# Fitting a nanobody to an acidic, helical face of SkfE

How does a binder cover a greasy patch that is ringed by negative charge? Burying nonpolar surface releases ordered water, but burying a carboxylate is costly unless it gains a partner. This is the problem posed by a mostly helical site on SkfE, the SkfA peptide export ATP-binding protein from Kocuria. All structures and binding outcomes here come from computational prediction, not from measurement.

The target sequence, which may be one domain of the protein: MPENPTPRRATDGRDNNTATGTPLLDVNSVTCGYERAPLVEDVTFRLVRGEAIVLTGPNGAGKSTLLRTLAAQQRALSGELRLSGRPMIENSLFYRQNVSSLFDEDAFLPGLTVRQHLQLVARGHRMPEPDTAVDQALDEFGLIERAAVSPYELSSGQRRRALLATTFLRPFALLILDEPEQRLDGEMRSWLTARLVEHRESGAGILVATHDQGLADAVGTSRVALDAHGGWKLHGSSTNDPHGSA

The starting binder, a 124-residue nanobody: QVQLQESGGGLVQTGGSLRLSCKASGRTDRLRVMAWSRQAPGKQREFVASIWILVDFTYYSGSVKGRFTVSRDNAKETVYLQMNDLKPEDSAVYYCAARRRLIIRDRLERYEYWGRGTQVTVSS

The two are predicted to dock like this:
């Protein structure tokens, strides 16, 4: 498991293994929002491989702004972000190789079919068998029958599945998702949940904001809860919620 | 390689109940979905129910929904099919199946491993 091992014996006995571990995402005193209008302040936490943090809070508390900031797609007002011990720089090769994210934008190049878009992604990430990987993604996301059409000819649900296919197709260590369940039916949300559990168990770090309680409970290992006043709190694993609404 | 072994079939009267079991053995750590299908003499094999291993999701064909329940034990190596309110048209050989891929829209041709089947006969 990726707890940033310098090869140290498990018998060290200390919770803070600063000499032995580098977190996948290291968030240090990050404030996000707009100049003179911060939304979430002084955020500090670490995400290690195999963990999934669910970001919760009321609408308008700054969840999407914080996620974009933690994805280095929006500049923090203050603080520091590190990706596996390196500065988190969106246009670097290291970032491109390690971070995959999904936000609520249709990020398809005009003039390409769904298949061609996925092929571009697979080849741009230098995957060893890109056409095979694309065929598998089209199959797994239920897009085989629509692979030859433009993403702009898809229904909103199909287009969402194409965006998810893009996000999951390429290699990554860190996955950052803003409400990935939007426009998906119940089976698709269960499928997405199972896929995220699979990636987490394979060592991916996941940072996700979701309104789907089933997804949050199954995927999350801990939670970051935002309040409406710029504050935040880190909670333990969501899998131990004693108030589960069974 | 994965082996699937069904058990629990038998003869039961209309309105009765049976519980089928399917034990998976071998390299089961990569299994993602297990399912039940059935085939009556002279008919095509049909999907009955499926259960996902990594999350709590089940799916049923329309002909059995509300009467059949698929479940699994915590070890993830045995899947059950509880069949209630059985009807003569439920008489068939019931097959356990498994696959390693999470695929939207469950189709019998996507299952990689199959058991040998167990007979269920529902008498009038």
């Amino acid at each position: 498991m990726p707890e940033n091992p310098t090869p140290r014996r498990a018998t060290d006995g200390r919770d803070n293994n600063t000499a032995t571990g580098t977190p996948l995402l290291d968030v240090n005193s990050v404030t996000c929002g707009y100049e003179r209008a911060p939304l979430v302040e002084d955020v500090t936490f670490r995400l290690v491989r195999g963990e999934a943090i669910v970001l919760t809070g009321p609408n308008g508390a700054g969840k999407s702004t914080l996620l974009r900031t933690l994805a280095a797609q929006q500049r923090a007002l203050s603080g520091e972000l590190r990706l596996s011990g390196r500065p988190m720089i969106e246009n670097s090769l290291f970032y491109r190789q390690n971070v995959s994210s999904l936000f609520d934008e249709d990020a398809f190049l005009p003039g390409l079919t769904v298949r061609q878009h996925l092929q571009l992604v697979a080849r741009g990430h230098r995957m060893p068998e890109p056409d095979t990987a694309v065929d598998q993604a089209l199959d797994e996301f239920g897009l085989i029958e629509r692979a030859a059409v433009s993403p702009y000819e898809l229904s909103s649900g199909q287009r969402r599945r194409a965006l998810l296919a893009t996000t999951f197709l390429r290699p990554f260590a860190l996955l950052i998702l803003d409400e990935p369940e939007q426009r998906l039916d119940g089976e698709m949300r269960s499928w997405l949940t199972a896929r995220l559990v699979e990636h987490r168990e394979s060592g991916a770090g996941i940072l996700v904001a979701t309104h789907d309680q089933g997804l949050a409970d199954a995927v999350g290992t801990s939670r970051v809860a935002l309040d409406a006043h710029g504050g935040w709190k880190l909670h333990g694993s969501s899998t131990n919620d004693p108030h589960g609404s069974a | 390689q994965v082996q699937l072994q069904e058990s629990g079939g038998g003869l039961v009267q209309t309105g009765g109940s049976l519980r089928l079991s399917c034990k998976a053995s071998g390299r089961t750590d990569r299994l993602r979905v297990m399912a039940w299908s059935r085939q009556a003499p002279g008919k095509q094999r049909e999907f009955v129910a499926s259960i996902w291993i990594l999350v709590d999701f089940t799916y049923y064909s329309g002909s059995v929904k509300g009467r059949f329940t698929v479940s699994r034990d915590n070890a993830k190596e045995t899947v059950y099919l509880q069949m209630n309110d059985l009807k003569p048209e439920d008489s068939a050989v019931y097959y356990c199946a498994a696959r390693r891929r999470l695929i939207i829209r469950d189709r019998l041709e996507r299952y990689e491993y199959w058991g040998r089947g167990t007979q269920v006969t529902v008498s009038s």

Numbering runs sequentially along each chain, not by an antibody scheme. The target's nonpolar surface includes Phe141, Met188, Trp191, Ala194 and Val197, and its acidic border includes Asp139, Glu140, Glu187 and Glu198. The binder meets it with its variable loops, CDR1, CDR2 and CDR3. Each mutant is made from, and compared with, the running best.

## CDR3 and the surface around Trp191

For L102A, the predicted outcome is a large loss of affinity. The binder's Leu102, in CDR3, lies against the target's Trp191, Ala194 and Arg195, with a backbone hydrogen bond to Trp191. With alanine, the binder can no longer be placed reliably on the target. A methyl group probably cannot fill the space that leucine occupies.

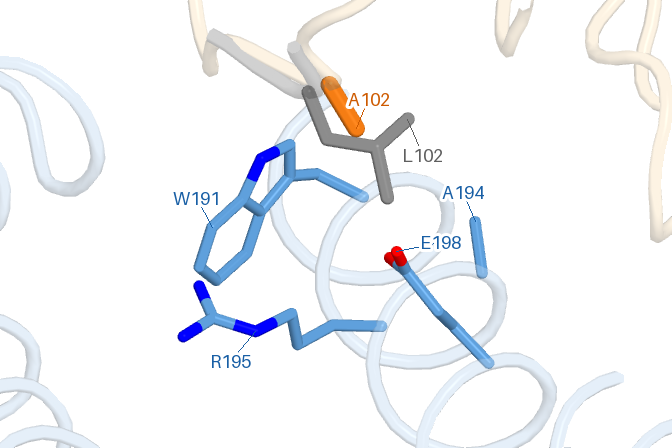
L102A beside the target's Trp191, Ala194, Arg195 and Glu198, with the old side chain gray, the new one orange and target residues blue. In every panel, a dashed line is a polar contact in that particular model; only those that persist from model to model count as bonds in the text.

Swapping in L102I/R110E is predicted to leave a much weaker binder. The modelled complex is again too uncertain to read. Isoleucine keeps leucine's size but branches nearer the backbone, which may spoil the fit at Trp191. The binder's Arg110, also in CDR3, starts with a salt bridge to the target's Asp139, where glutamate would bring repulsion. Either mutation could be responsible.

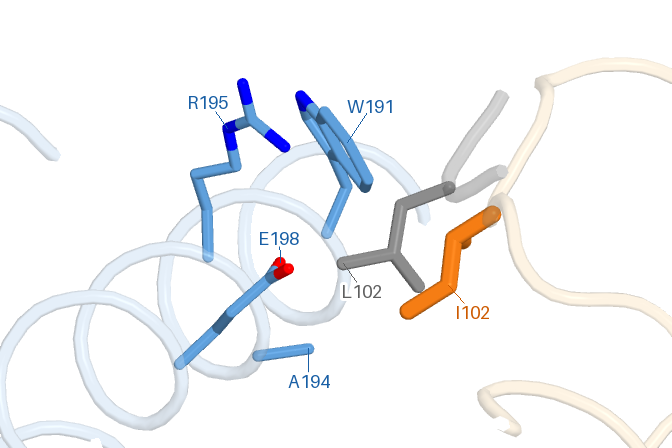
L102I with the target's Trp191, Ala194, Arg195 and Glu198.

The change R105T makes the binder's computed hold much looser. Arg105 in CDR3 only grazes the target's Glu145 and Glu187, yet the mutant has no dependable binding geometry. Such faint contacts do not explain so large an effect.

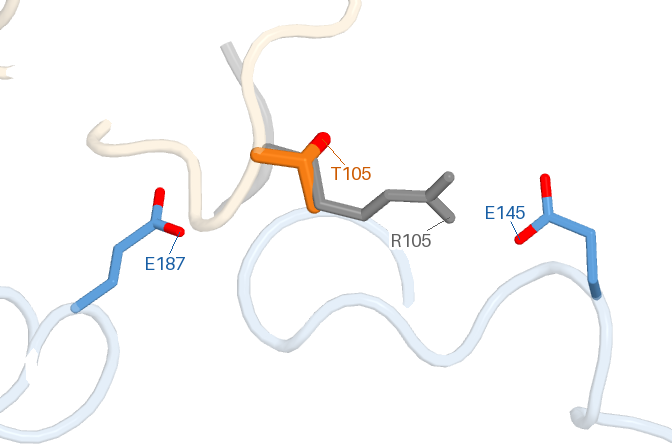
R105T near the target's Glu145 and Glu187.

With I104F, the binder is expected to bind more tightly. Ile104 in CDR3 forms a backbone-to-backbone hydrogen bond with the target's Glu140 and nestles among Phe141, Met188 and Trp191. Phenylalanine keeps that bond and the contacts with Phe141 and Met188, while trading Trp191 for Arg161 and Glu187. The larger, flat ring probably fills this pocket better. This mutant becomes the running best.

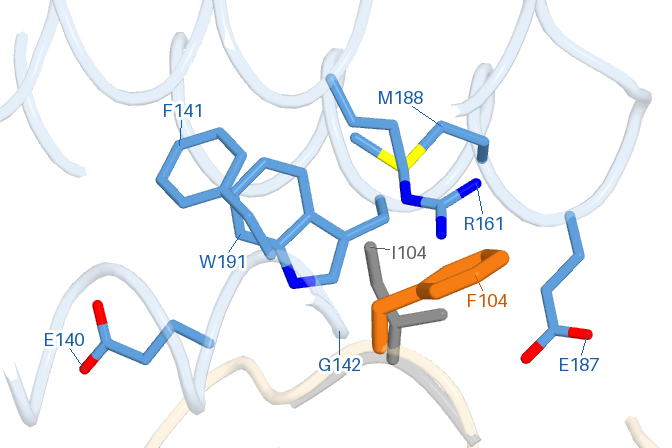
I104F among the target's Glu140, Phe141, Arg161, Glu187, Met188 and Trp191.

With D106N, affinity will probably decrease. Neither aspartate nor asparagine at this CDR3 position touches the target consistently. Elsewhere, the binder's Leu54 loses contact with the target's Ala194, but the local contacts offer no explanation. The mutation is dropped.

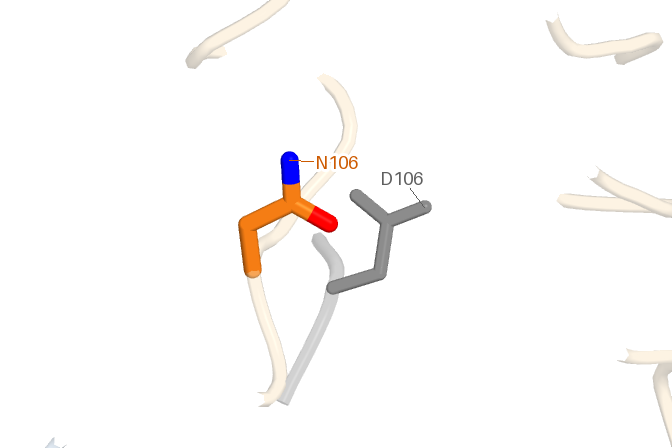
D106N, with no target residue close enough to be drawn.

## The helical face from Glu187 to Glu198

For W52Y, the predicted outcome is little change in affinity. The binder's Trp52, in CDR2, covers the target's Ser190, Trp191 and Ala194, and the smaller tyrosine retains the latter two. Nearby contacts shift: the binder's Val55 gains the target's Val197, for example, while its Leu102 loses side-chain contact with Trp191. Either aromatic ring seems adequate here, and the running best keeps tryptophan.

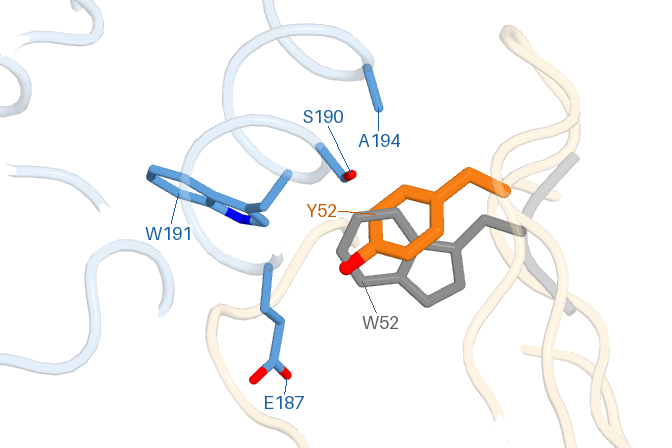
W52Y facing the target's Glu187, Ser190, Trp191 and Ala194.

Swapping in R32I/R100G should, by prediction, leave a far weaker binder. Arg32 in CDR1 rests against the target's Glu198 and forms a salt bridge with it, whereas Arg100 in CDR3 merely brushes that residue. The mutant yields no trustworthy complex. Isoleucine cannot pair with a carboxylate, which is a plausible cause, although glycine may also loosen CDR3.

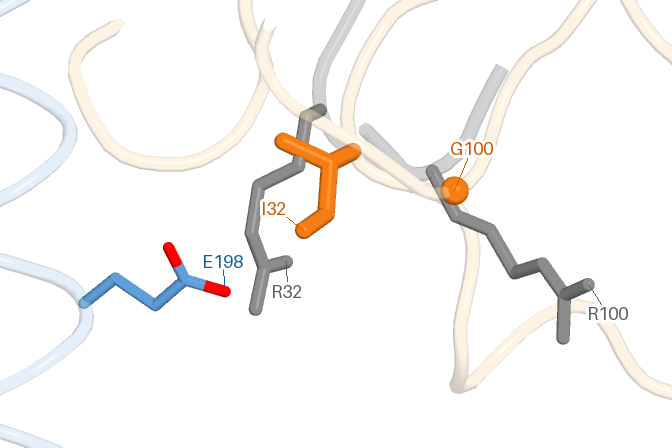
R32I/R100G beside the target's Glu198.

The change W52Y/R105G gives a tighter computed hold. The binder's Tyr52 now covers the target's Ser190, Trp191 and Ala194, as tryptophan does, and its Tyr59 gains contact with Glu187. Gly105, like the arginine it replaces, hardly reaches Glu187.

Because W52Y alone is about neutral, the gain points to R105G or to the pairing. Position 105 evidently does not require a positive charge. Perhaps glycine allows a loop shape that threonine, branched close to the backbone, resists. Both mutations enter the running best.

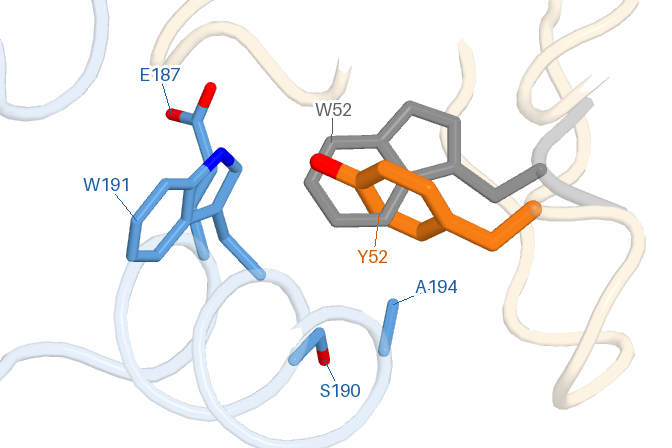
W52Y, from the W52Y/R105G mutant, with the target's Glu187, Ser190, Trp191 and Ala194.

With R32Q/F104M, the binder is expected to bind much less tightly. Gln32 offers the target's Glu198 a neutral hydrogen bond in place of the salt bridge. Met104 keeps the backbone bond to Glu140 and touches Phe141, Arg161 and Met188, but lacks the ring's contacts with Glu187 and Trp191. The binder's Asp106 also comes close to the like-charged Glu187, despite a new backbone hydrogen bond to it. Weaker charge pairing and poorer pocket filling may both contribute, and this mutant cannot separate them.

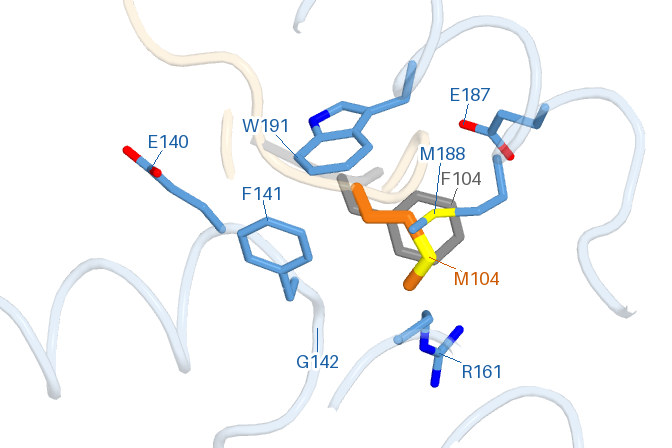
F104M among the target's Glu140, Phe141, Arg161, Glu187, Met188 and Trp191.

With F57K/R100E, affinity will probably stay about where it is. Phe57 in CDR2 lies against the target's Ser190 and Thr193, and lysine keeps only Ser190. The binder's Tyr59 gains a hydrogen bond to the backbone of the target's Gly186, while its Tyr52 loses Ala194. Position 100 makes no lasting contact with either charge. Both positions look tolerant, though opposing effects could cancel. Neither mutation is kept.

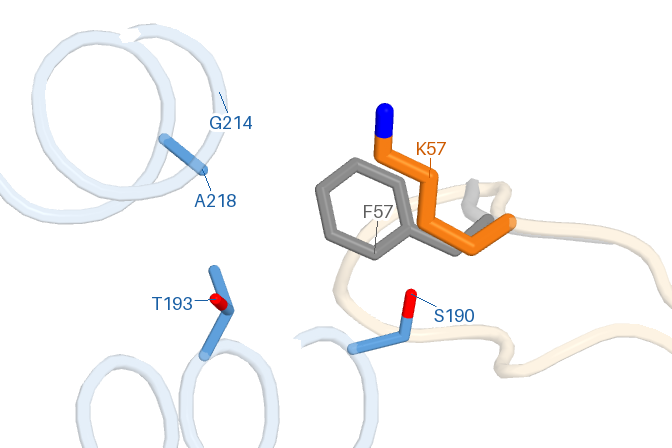
F57K near the target's Ser190, Thr193, Gly214 and Ala218.

## The rim of the site

For D106A, the predicted outcome is a gain of affinity. The binder's Asp106 makes only glancing contact with the target's Glu187, and alanine has no regular partner. The hydrogen bond from the binder's Tyr59 to the target's Gly186 backbone appears here too. Removing a negative charge near Glu187 sounds helpful, but asparagine also removes it and fares worse in an earlier background. Alanine's small size or its effect on loop shape may matter instead. D106A joins the running best.

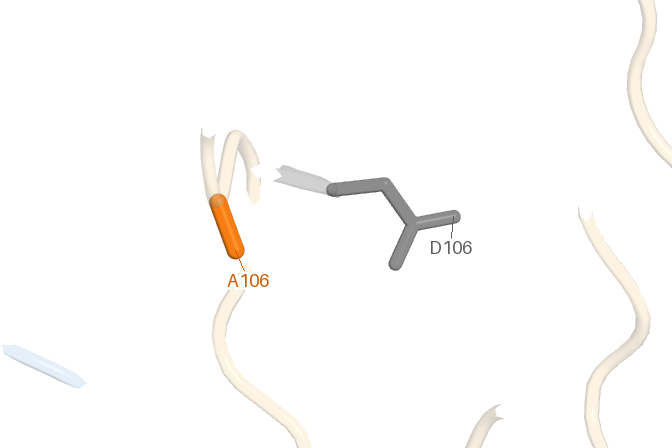
D106A, which has no target residue near enough to show.

Swapping in V55I/F57K is predicted to leave a stronger binder. Val55 in CDR2 touches the target's Thr193, Ala194, Val197 and Ala218, and isoleucine keeps these while adding Ser190. Lys57 gives up phenylalanine's contacts with Thr193 and Gly214 and only skims Ser190. The binder's Tyr52 gains a hydrogen bond to the target's Glu187, and its Arg101 settles against Glu140, although Leu102 and Phe104 lose some packing.

Isoleucine's extra carbon plausibly covers this shallow, largely nonpolar surface better, but no mutant tests it alone. Both mutations are carried forward.

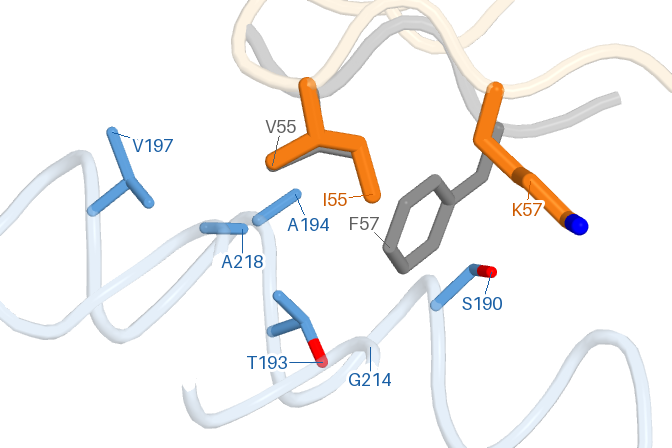
V55I/F57K against the target's Ser190, Thr193, Ala194, Val197, Gly214 and Ala218.

## The acidic edge and the neighboring contacts

The change R101Y loosens the computed hold. Arg101 in CDR3 forms salt bridges with the target's Asp139 and Glu140, whereas tyrosine makes only marginal contact with Gln136 and Glu140. Adjacent carboxylates suit arginine's broad, positive guanidinium group, and a neutral ring apparently cannot substitute. Arg101 stays.

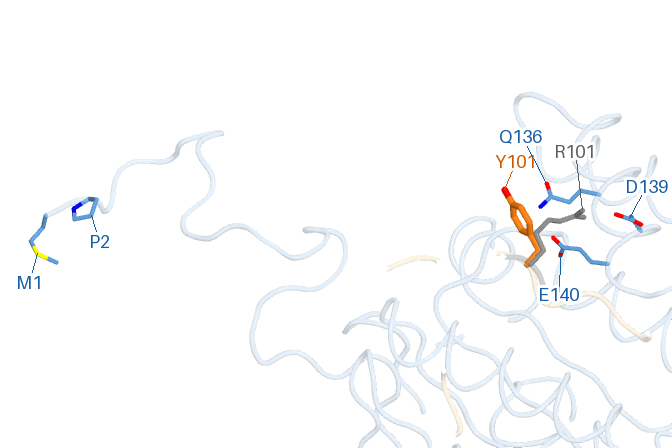
R101Y beside the target's Gln136, Asp139 and Glu140.

With I103P/F104Y, the binder is expected to bind far less tightly. Ile103 in CDR3 leans on the target's Glu140, while proline contacts Asp139 instead. Tyr104 keeps the backbone bond to Glu140 and adds a hydrogen bond to Asp185 and contact with Glu187, but loses Gly142 and Trp191. The binder's Tyr52 also lets go of Glu187. Proline may strain the loop, or the added hydroxyl may displace the ring. Whichever applies, a new hydrogen bond does not guarantee a better design.

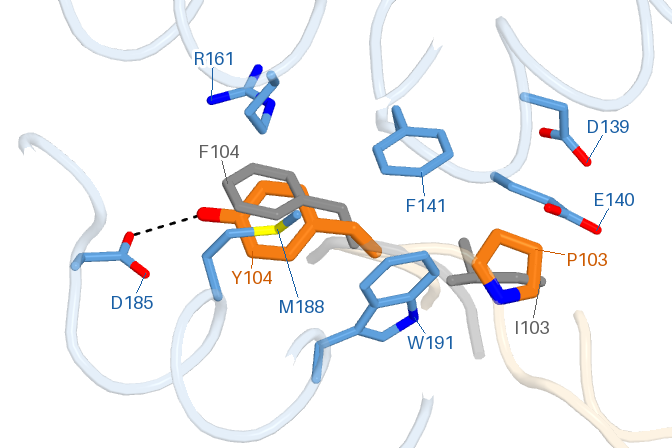
I103P/F104Y with the target's Asp139, Glu140, Phe141, Arg161, Asp185, Met188 and Trp191.

With Y52S/R101N, affinity will probably fall sharply. Ser52 loses tyrosine's hydrogen bond to the target's Glu187 and its contact with Trp191, and only just reaches Ala194. Asn101 loses the salt bridges to Asp139 and Glu140. The binder's Ile55 also slips off the target's Val197 and Ala218. Both replacements seem too short for their jobs, and asparagine lacks the charge, but their shares of the loss are unknown.

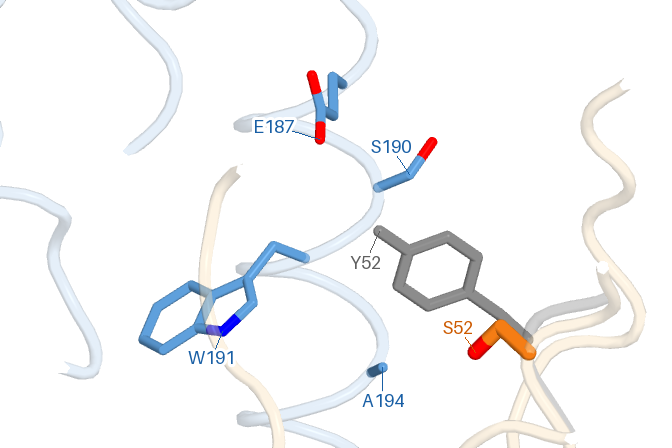
Y52S facing the target's Glu187, Ser190, Trp191 and Ala194.

For K57S/R100S, the predicted outcome is essentially unchanged affinity. The binder's Ser57 forms a hydrogen bond with the target's Ser190, which lysine scarcely reaches, and position 100 remains without a stable partner. An exposed hydrogen bond may gain little over the bonds to water that it replaces. The running best stands.

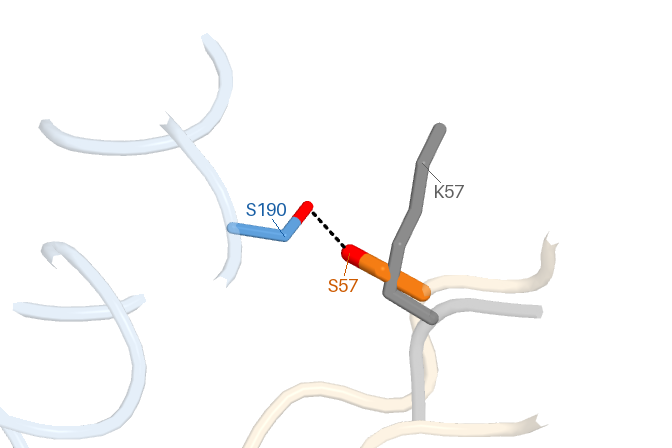
K57S next to the target's Ser190.

## What the target asks of a binder

The overall best design carries W52Y/V55I/F57K/I104F/R105G/D106A. It is predicted to bind far better than the starting nanobody, and its interface is modelled with confidence.

Its sequence: QVQLQESGGGLVQTGGSLRLSCKASGRTDRLRVMAWSRQAPGKQREFVASIYILIDKTYYSGSVKGRFTVSRDNAKETVYLQMNDLKPEDSAVYYCAARRRLIFGARLERYEYWGRGTQVTVSS

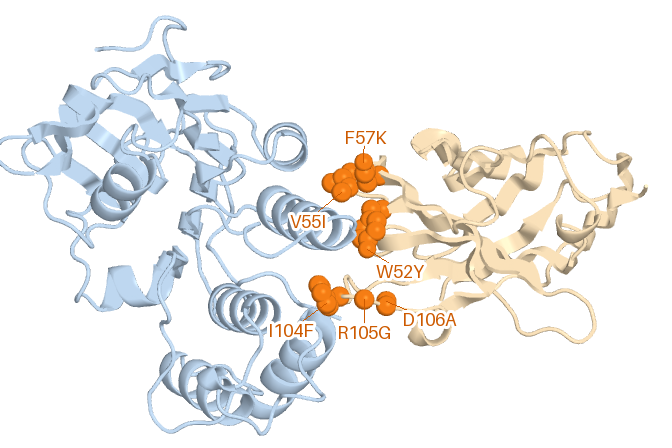
The final complex, with the target pale blue, the binder pale orange and side chains that differ from the start as orange spheres.

The predictions favor a nonpolar center on the binder. Leu102 covers the target's Ala194 and Arg195, and Phe104 fills the pocket formed by Phe141, Arg161, Met188 and Trp191 while bonding through its backbone to Glu140. CDR2 extends the coverage with an aromatic residue at 52 against Trp191 and aliphatic side chains at 54 and 55 near Val197, while Tyr59 contacts Glu187 and Ser190.

Around that center, they favor binder arginines facing the target's acids: Arg101 at Asp139 and Glu140, Arg110 at Asp139 and Arg32 at Glu198. Only Arg101 is tested alone. Binder positions 57 and 100 appear permissive. Glycine at 105 and alanine at 106 belong to the best design despite little direct contact, whereas threonine at 105 and asparagine at 106 are disfavored.

The predictions argue against shrinking Leu102 or removing the charge at 101. With less certainty, since these mutations come in pairs, they also argue against losing Arg32 or Arg110, isoleucine at 102, a small residue at 52, proline at 103, and methionine or tyrosine at 104.